# Designing a minibinder for an Actinomycetes SAM-dependent methyltransferase

Target: MGHRGSGPGRPSLIRAANVLRQYDEGEVAAVWRRLCARLAPDGLLVEGTCDEIGRRHVWVALGPEGPRTVTFATRLGSLERPSDLAERLPKALIHRNVPGEPVHAFLRDFDRAWAAASPYASLGARQRWIATARALAGEWPLTDGERRWRQGELTVRWDALRPSGP

Starting binder: DDDDDEIDEAVERFLERFLRKAEDAPIADLFNEQRRSLRSQIRQVIRAYPGRVTVTLILQDPDADDDEPPSELEAEIEFR

The two are predicted to dock like this:
């Protein structure tokens, strides 16, 4: 047992933001397993990367069984295009934004949907984001809806974005 | 139709208490700057745990050695 306090109960949520920057992609799964083992039943590990001012955050949500979803979160009005969020991809995905990988295809489709939603820009960034998410929901397995989209979030199943190989 | 407002209020009370407990200024500054994403993540868990959630925040010193464990902060949100 290390001297780290793990507390008397098991956490419902573990948030690890910007913690894996120094790790190699191949080390991520072991770190995730170690953290997930600490969770309460039905608990959640959130591991991801955010910028210093909280404007952009991309995270993987994991249950005890492994990764479930990826969330892209942005301060509405701060983006020129959704692929600007690629710089905040977590370690598991950041080096996979290349042709042939699912996360690259997703971000390309995200940008296309955003461009197609340009008529909504006069109604504000929130309405454009919502229109973008609706278009993506037709092609990608989004797990959230307007309640979260309105907050500048968009969540997609991990299996849709997971790396295709080692 | 008021569920989001209740969640937001509970999260804000939690963050205010949590930041008052964090006497380490570098940790408090980091936490303040990431407040928005933290609110979103706590909100996602509160719905799965409608009575009470325990949150662990893991903070890594950017200058830490590879074998040095990150710092952890723990707090509890009670929600009704």
């Amino acid at each position: 047992m290390g001297h780290r306090g793990s507390g008397p109960g098991r956490p419902s949520l573990i948030r690890a933001a910007n913690v894996l920057r120094q790790y190699d992609e191949g080390e991520v799964a072991a770190v995730w397993r170690r953290l997930c083992a600490r969770l309460a039943p039905d608990g959640l590990l959130v591991e991801g990367t955010c910028d210093e001012i909280g404007r952009r955050h991309v995270w993987v949500a994991l249950g005890p069984e492994g990764p479930r979803t990826v969330t892209f979160a942005t301060r509405l009005g701060s983006l020129e295009r959704p692929s600007d969020l690629a710089e905040r991809l977590p370690k598991a995905l950041i080096h996979r934004n290349v042709p042939g990988e699912p996360v690259h295809a997703f971000l390309r489709d995200f940008d296309r949907a955003w461009a197609a939603a340009s008529p909504y820009a006069s109604l504000g960034a929130r309405q454009r984001w919502i229109a973008t998410a609706r278009a993506l929901a037709g092609e990608w397995p989004l797990t959230d809806g307007e309640r979260r989209w309105r907050q500048g979030e968009l969540t997609v199943r991990w299996d849709a974005l997971r790396p295709s190989g080692p | 139709d008021d569920d989001d407002d209740e969640i937001d209020e509970a999260v804000e009370r939690f963050l205010e208490r949590f930041l008052r407990k964090a006497e380490d200024a570098p940790i408090a500054d980091l936490f303040n700057e990431q407040r928005r994403s933290l609110r979103s993540q706590i909100r996602q868990v509160i719905r799965a745990y409608p009575g009470r959630v325990t949150v662990t925040l893991i903070l890594q010193d950017p200058d830490a050695d590879d074998d040095e464990p990150p710092s952890e902060l723990e707090a509890e949100i009670e929600f009704r």

All structures and outcomes here are computed rather than measured, with each change judged by how a structure prediction model scores the interface.

## Step 1: Gln41→His/Ile58→Arg

How do these changes in the binder's second helix and first strand compare with the starting design, our first reference?

Prediction: The pair is far inferior by the score. Gln41 hydrogen-bonded to target Arg15 and packed against Val46 and Trp59, while Ile58 lay against target Ile14, Ala16 and Val19. The variant cannot be placed reliably on the target. Arginine probably suits that nonpolar patch poorly, though His41 may share the blame.

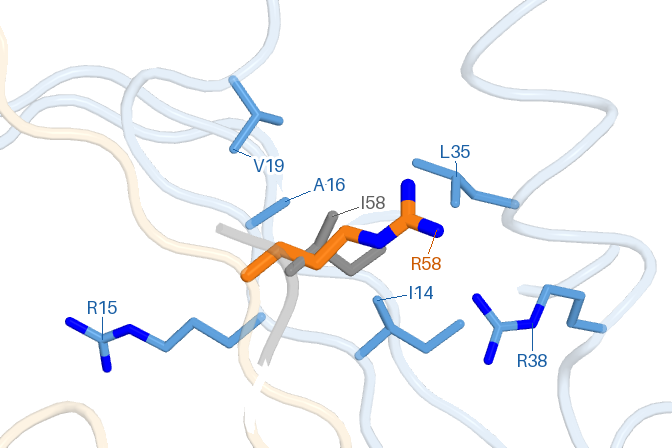
Ile58→Arg near target Ile14, Ala16 and Val19, with the old side chain gray, the new one orange and target residues blue. Dashes in these pictures mark polar contacts in a single prediction; only those that persist from model to model count as bonds in the text.

## Step 2: Thr56→Val

What happens when a methyl replaces this first-strand hydroxyl?

Prediction: The score is essentially unchanged, and the reference stays. Like threonine, valine touches target Pro11 and pairs through its backbone with Leu13 and Arg15, so the hydroxyl appears dispensable.

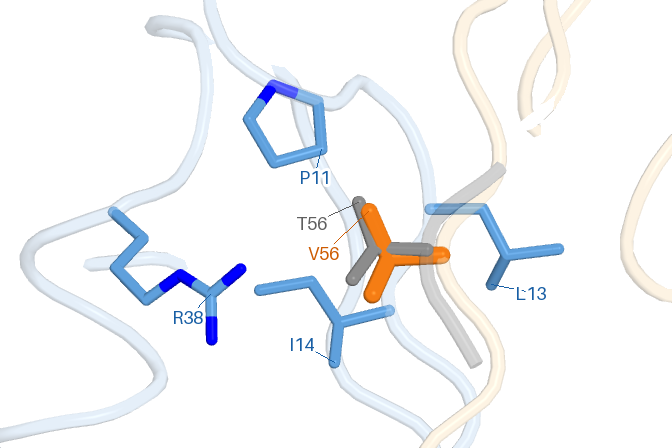
Thr56→Val beside target Pro11, Leu13 and Ile14.

## Step 3: Leu38→Tyr/Val45→Leu/Arg47→Trp

How does the second helix respond to these three changes?

Prediction: They are expected to destabilize the complex and are dropped. Tyr38 still rests on target Arg15, but Leu45 loses valine's contact with target Leu44. Trp47 removes a positive charge near target Arg147 and Arg148 without finding a lasting partner. Added bulk may shift the helix, though no single change is isolated.

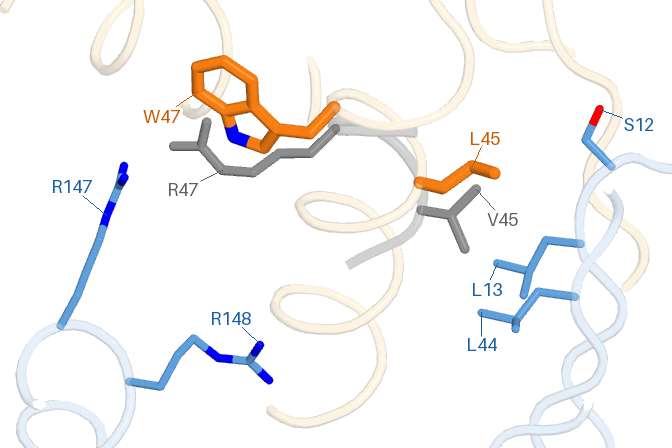
Val45→Leu and Arg47→Trp with target Leu13, Leu44, Arg147 and Arg148.

## Step 4: Arg47→Lys

Does the choice of positive side chain matter here?

Prediction: Lysine scores about the same, so arginine stays. The new side chain no longer sits by target Arg147 and Arg148, but any relief from repulsion brings no evident benefit.

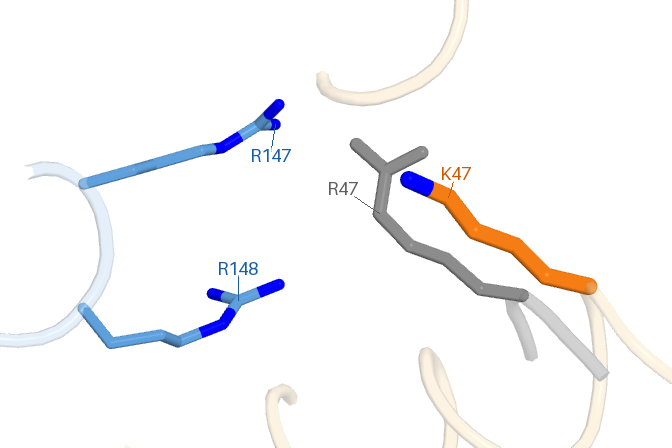
Arg47→Lys with target Arg147 and Arg148.

## Step 5: Arg52→Ile

What does a nonpolar residue do early in the first strand?

Prediction: It makes no appreciable difference and is not kept. Arg52 only grazed target Ser12, and isoleucine has no consistent contact, suggesting a peripheral position.

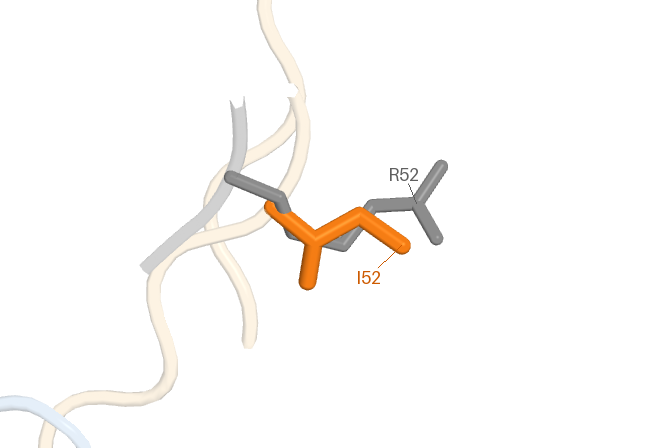
Arg52→Ile, with no target residue close enough to draw.

## Step 6: Tyr49→His/Thr54→Pro

What follows from changing the first strand and the loop before it?

Prediction: This design is superior by the score and becomes the reference. His49 keeps tyrosine's packing on target Ser12 and Asp42 but loses its hydrogen bonds to the backbone of Pro41 and Gly43. Pro54 retains a backbone bond to target Ser12, giving up threonine's contacts with Pro11 and Leu13. These losses do not explain the gain; proline might help by stiffening the strand's entrance.

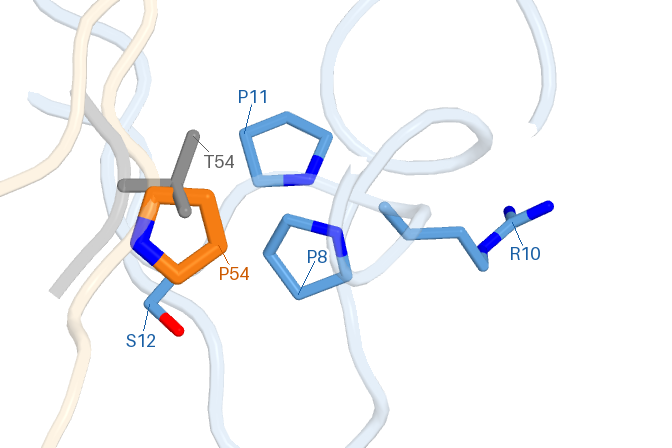
Thr54→Pro near target Arg10, Pro11 and Ser12.

## Step 7: Ser37→Trp/Val45→Met/Ile58→Leu

How do two larger helix residues and an isomer in the strand fare?

Prediction: The trio is inferior by the score and is set aside. Trp37 extends serine's packing to target Ala73 and Thr74 but forfeits hydrogen bonds to Arg15 and His57. Met45 keeps valine's partners, while Leu58 loses target Val19. Crowding at position 37 is one possible cause.

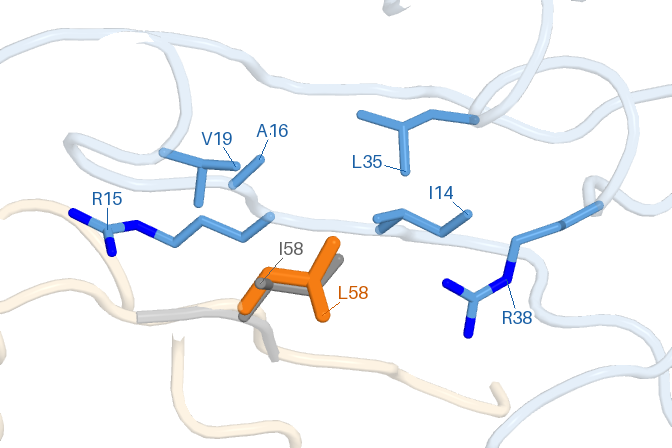
Ile58→Leu beside target Ile14, Ala16 and Val19.

## Step 8: Ser40→Arg/Pro62→Asp/Asp66→His

What comes of redistributing charge across the second helix and the loop between the strands?

Prediction: The model expects a destabilized complex, so the reference stands. Arg40 turns serine's hydrogen bond with target Glu153 into a salt bridge, but approaches Arg148. Asp62 pairs with target Arg21, yet lies near Glu52, where proline had packed. His66 loses a faint contact with target Gln22. Repulsion may offset both new salt bridges.

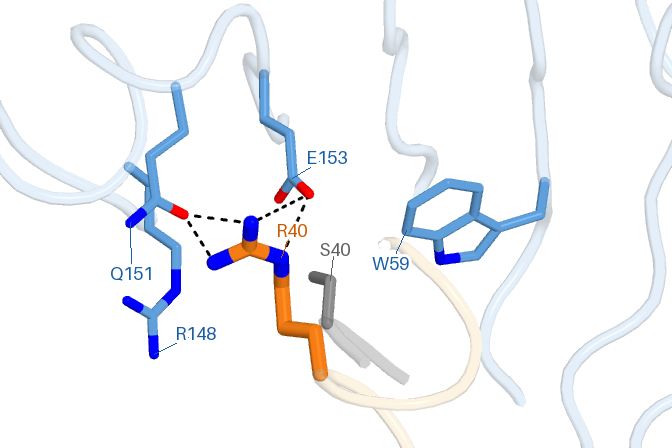
Ser40→Arg among target Trp59, Arg148 and Glu153.

## Step 9: Ser37→Gly

What is the effect of removing this helix side chain?

Prediction: Glycine is predicted to stabilize the complex and joins the reference. Serine's hydrogen bonds to target Arg15 and His57 disappear, and glycine merely brushes Trp59 and Glu153. However, the backbones of binder Gln34 and Arg36 now bond to target Arg15, and that of binder Glu33 to target Gly54. The helix probably settles closer, consistent with tryptophan's poorer showing.

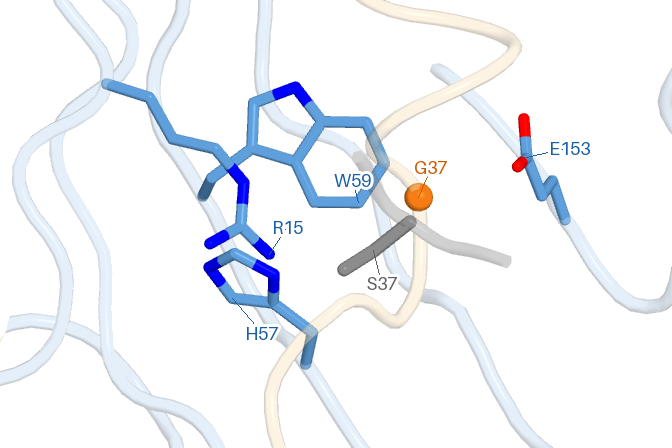
Ser37→Gly facing target Arg15, His57, Trp59 and Glu153.

## Step 10: Gln34→Asn/Arg36→Leu/Gln41→Asn

How do three shorter side chains affect the second helix?

Prediction: Together they are superior by the score, and all enter the reference. Leu36 gives up arginine's hydrogen bonds but keeps its packing on target His57, Ala73, Thr74 and Arg75, without placing a like charge beside Arg75. Both asparagines hydrogen-bond to target Arg15; Asn34 leaves Cys50, and Asn41 trades Trp59 for Leu13. Reduced repulsion and a snugger fit are plausible, but credit cannot be divided.

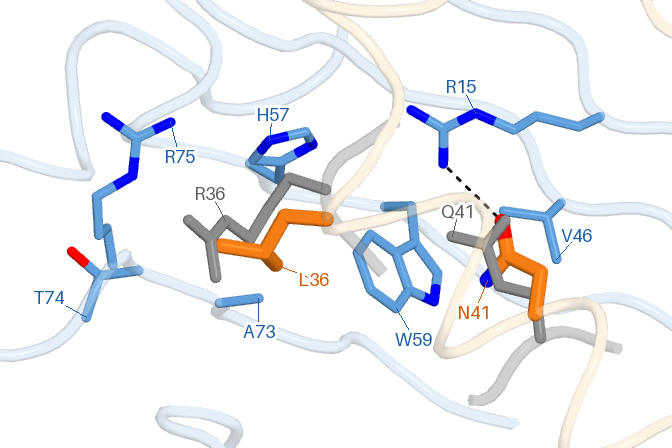
Arg36→Leu and Gln41→Asn with target Arg15, Val46, His57 and Arg75.

## Step 11: Pro62→Ala/Asp67→Gly

What does added flexibility do to the loop between the strands?

Prediction: The score holds roughly level, and neither change is adopted. Ala62 loses target Asn18 but preserves proline's packing on Asp51 and Glu52 and its backbone bond to Arg21. Position 67 has no persistent contact in either form.

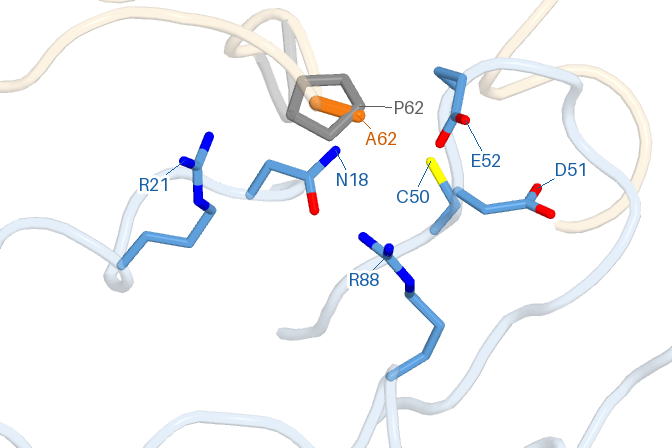
Pro62→Ala near target Asn18, Arg21, Asp51 and Glu52.

## Step 12: Asn34→Asp/Leu36→Met/Leu59→Ile

How does an acidic helix residue fare alongside two nonpolar swaps?

Prediction: The combination is predicted to destabilize the complex and is discarded. Asp34 converts the hydrogen bond with target Arg15 into a salt bridge, Met36 exchanges target Arg75 for Gly152, and Ile59 packs on target Ala17, which leucine only skimmed. Binder Gln60 and Pro62 lose contacts with target Asn18, which may matter more than the added charge pair.

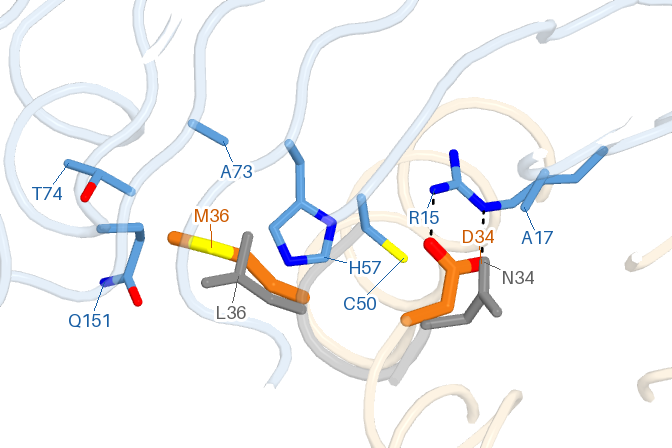
Leu36→Met and Asn34→Asp with target Arg15, Cys50, His57 and Thr74.

## Step 13: Lys21→Glu

Does reversing a charge in the first helix matter?

Prediction: The outcome is about even, and lysine remains. Neither side chain engages the target consistently, which probably explains the indifference.

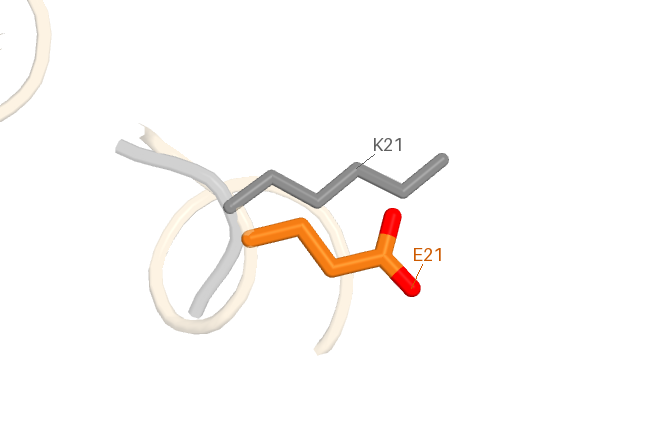
Lys21→Glu, with no target residue within drawing range.

## Step 14: Leu38→Ile/Arg47→Lys/Pro62→Ala

What happens when an isomer swap accompanies two previously tried changes?

Prediction: The variant scores on a par with the reference, which is retained. Ile38 meets target Arg15 more lightly than leucine did, Lys47 withdraws from target Arg147, and Ala62 again loses target Asn18. All three seem tolerated.

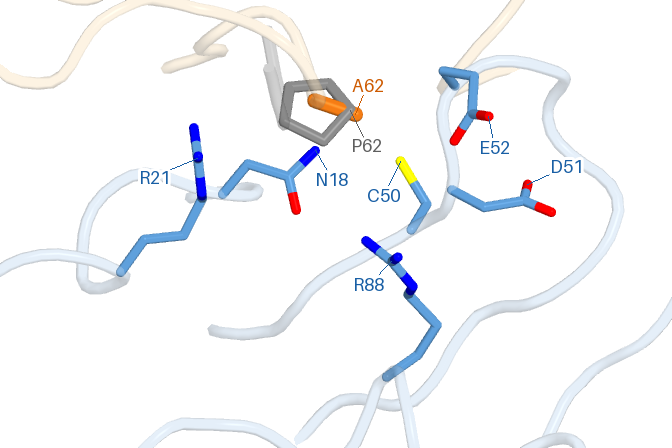
Pro62→Ala with target Asn18, Arg21, Asp51 and Glu52.

## Step 15: Leu36→Ala/Pro54→Thr/Gln60→Val

What results from restoring threonine while shortening a helix residue and a strand residue?

Prediction: This set is inferior by the score and is not carried forward. Thr54 regains target Pro11 and Leu13, but Ala36 reduces leucine's broad packing to a glancing contact with target His57. Val60 still touches target Asn18 and Val19, yet lacks the backbone bonds that Gln60 made with Ala17 and Asn18. Either loss could contribute, as could removing proline.

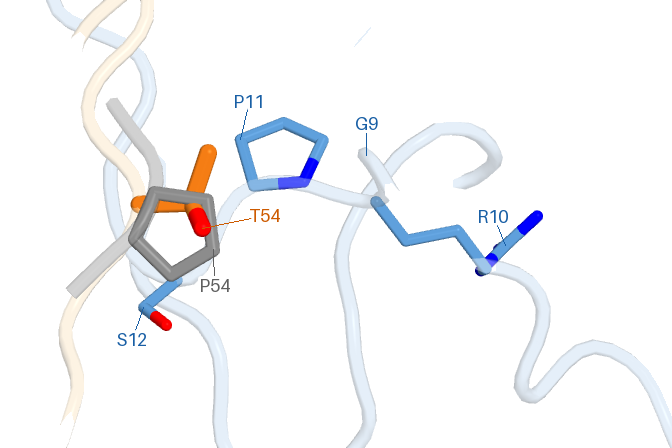
Pro54→Thr beside target Arg10, Pro11 and Ser12.

## Step 16: Leu38→Phe

How does an aromatic ring fare alone at this helix position?

Prediction: Phenylalanine is expected to destabilize the complex severely, so leucine stays. Both pack against target Arg15, and the contacts do not explain the drop. Since isoleucine was tolerated and tyrosine appeared in an inferior design, a ring may be too bulky here.

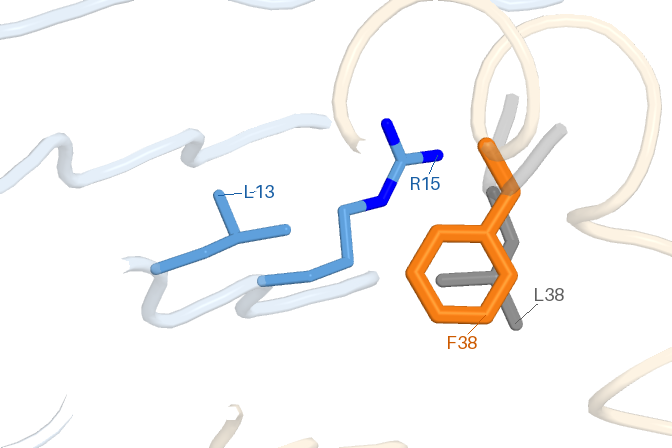
Leu38→Phe beside target Leu13 and Arg15.

## The final design

The best design comes from step 10 and carries Gln34→Asn/Arg36→Leu/Ser37→Gly/Gln41→Asn/Tyr49→His/Thr54→Pro. It is far superior to the start by the score, and its interface is modelled with confidence.

Final binder: DDDDDEIDEAVERFLERFLRKAEDAPIADLFNENRLGLRSNIRQVIRAHPGRVPVTLILQDPDADDDEPPSELEAEIEFR

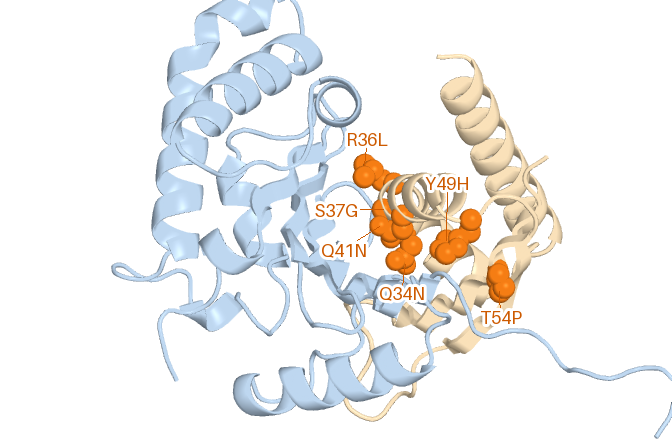
The final complex, with the target pale blue, the binder pale orange and side chains that differ from the start as orange spheres.

## What this target wants from a binder

The predictions favor a strand and a helix meeting around target Arg15. Binder positions 54 to 60 pair through their backbone with the target stretch from Ser12 to Ala17, with Ile58 covering nonpolar Ile14 and Ala16. Position 56 accepts threonine or valine, while Pro54 and His49 are favored as a pair.

On the helix, the model prefers compact side chains: glycine at 37, leucine or isoleucine at 38, and valine at 45 against target Leu13 and Leu44. Asn34 and Asn41, which hydrogen-bond to target Arg15, are favored together with Leu36 on the patch around target His57. Ser40 and Arg43 supply polar partners for target Glu153.

The clearest thing to avoid is an aromatic ring at 38. Tryptophan at 37, histidine at 41, arginine at 58, alanine at 36 and new charges at 34, 40 or 62 are also suspect, though each was tried only in combination. Extra contacts or salt bridges do not guarantee stronger predicted binding.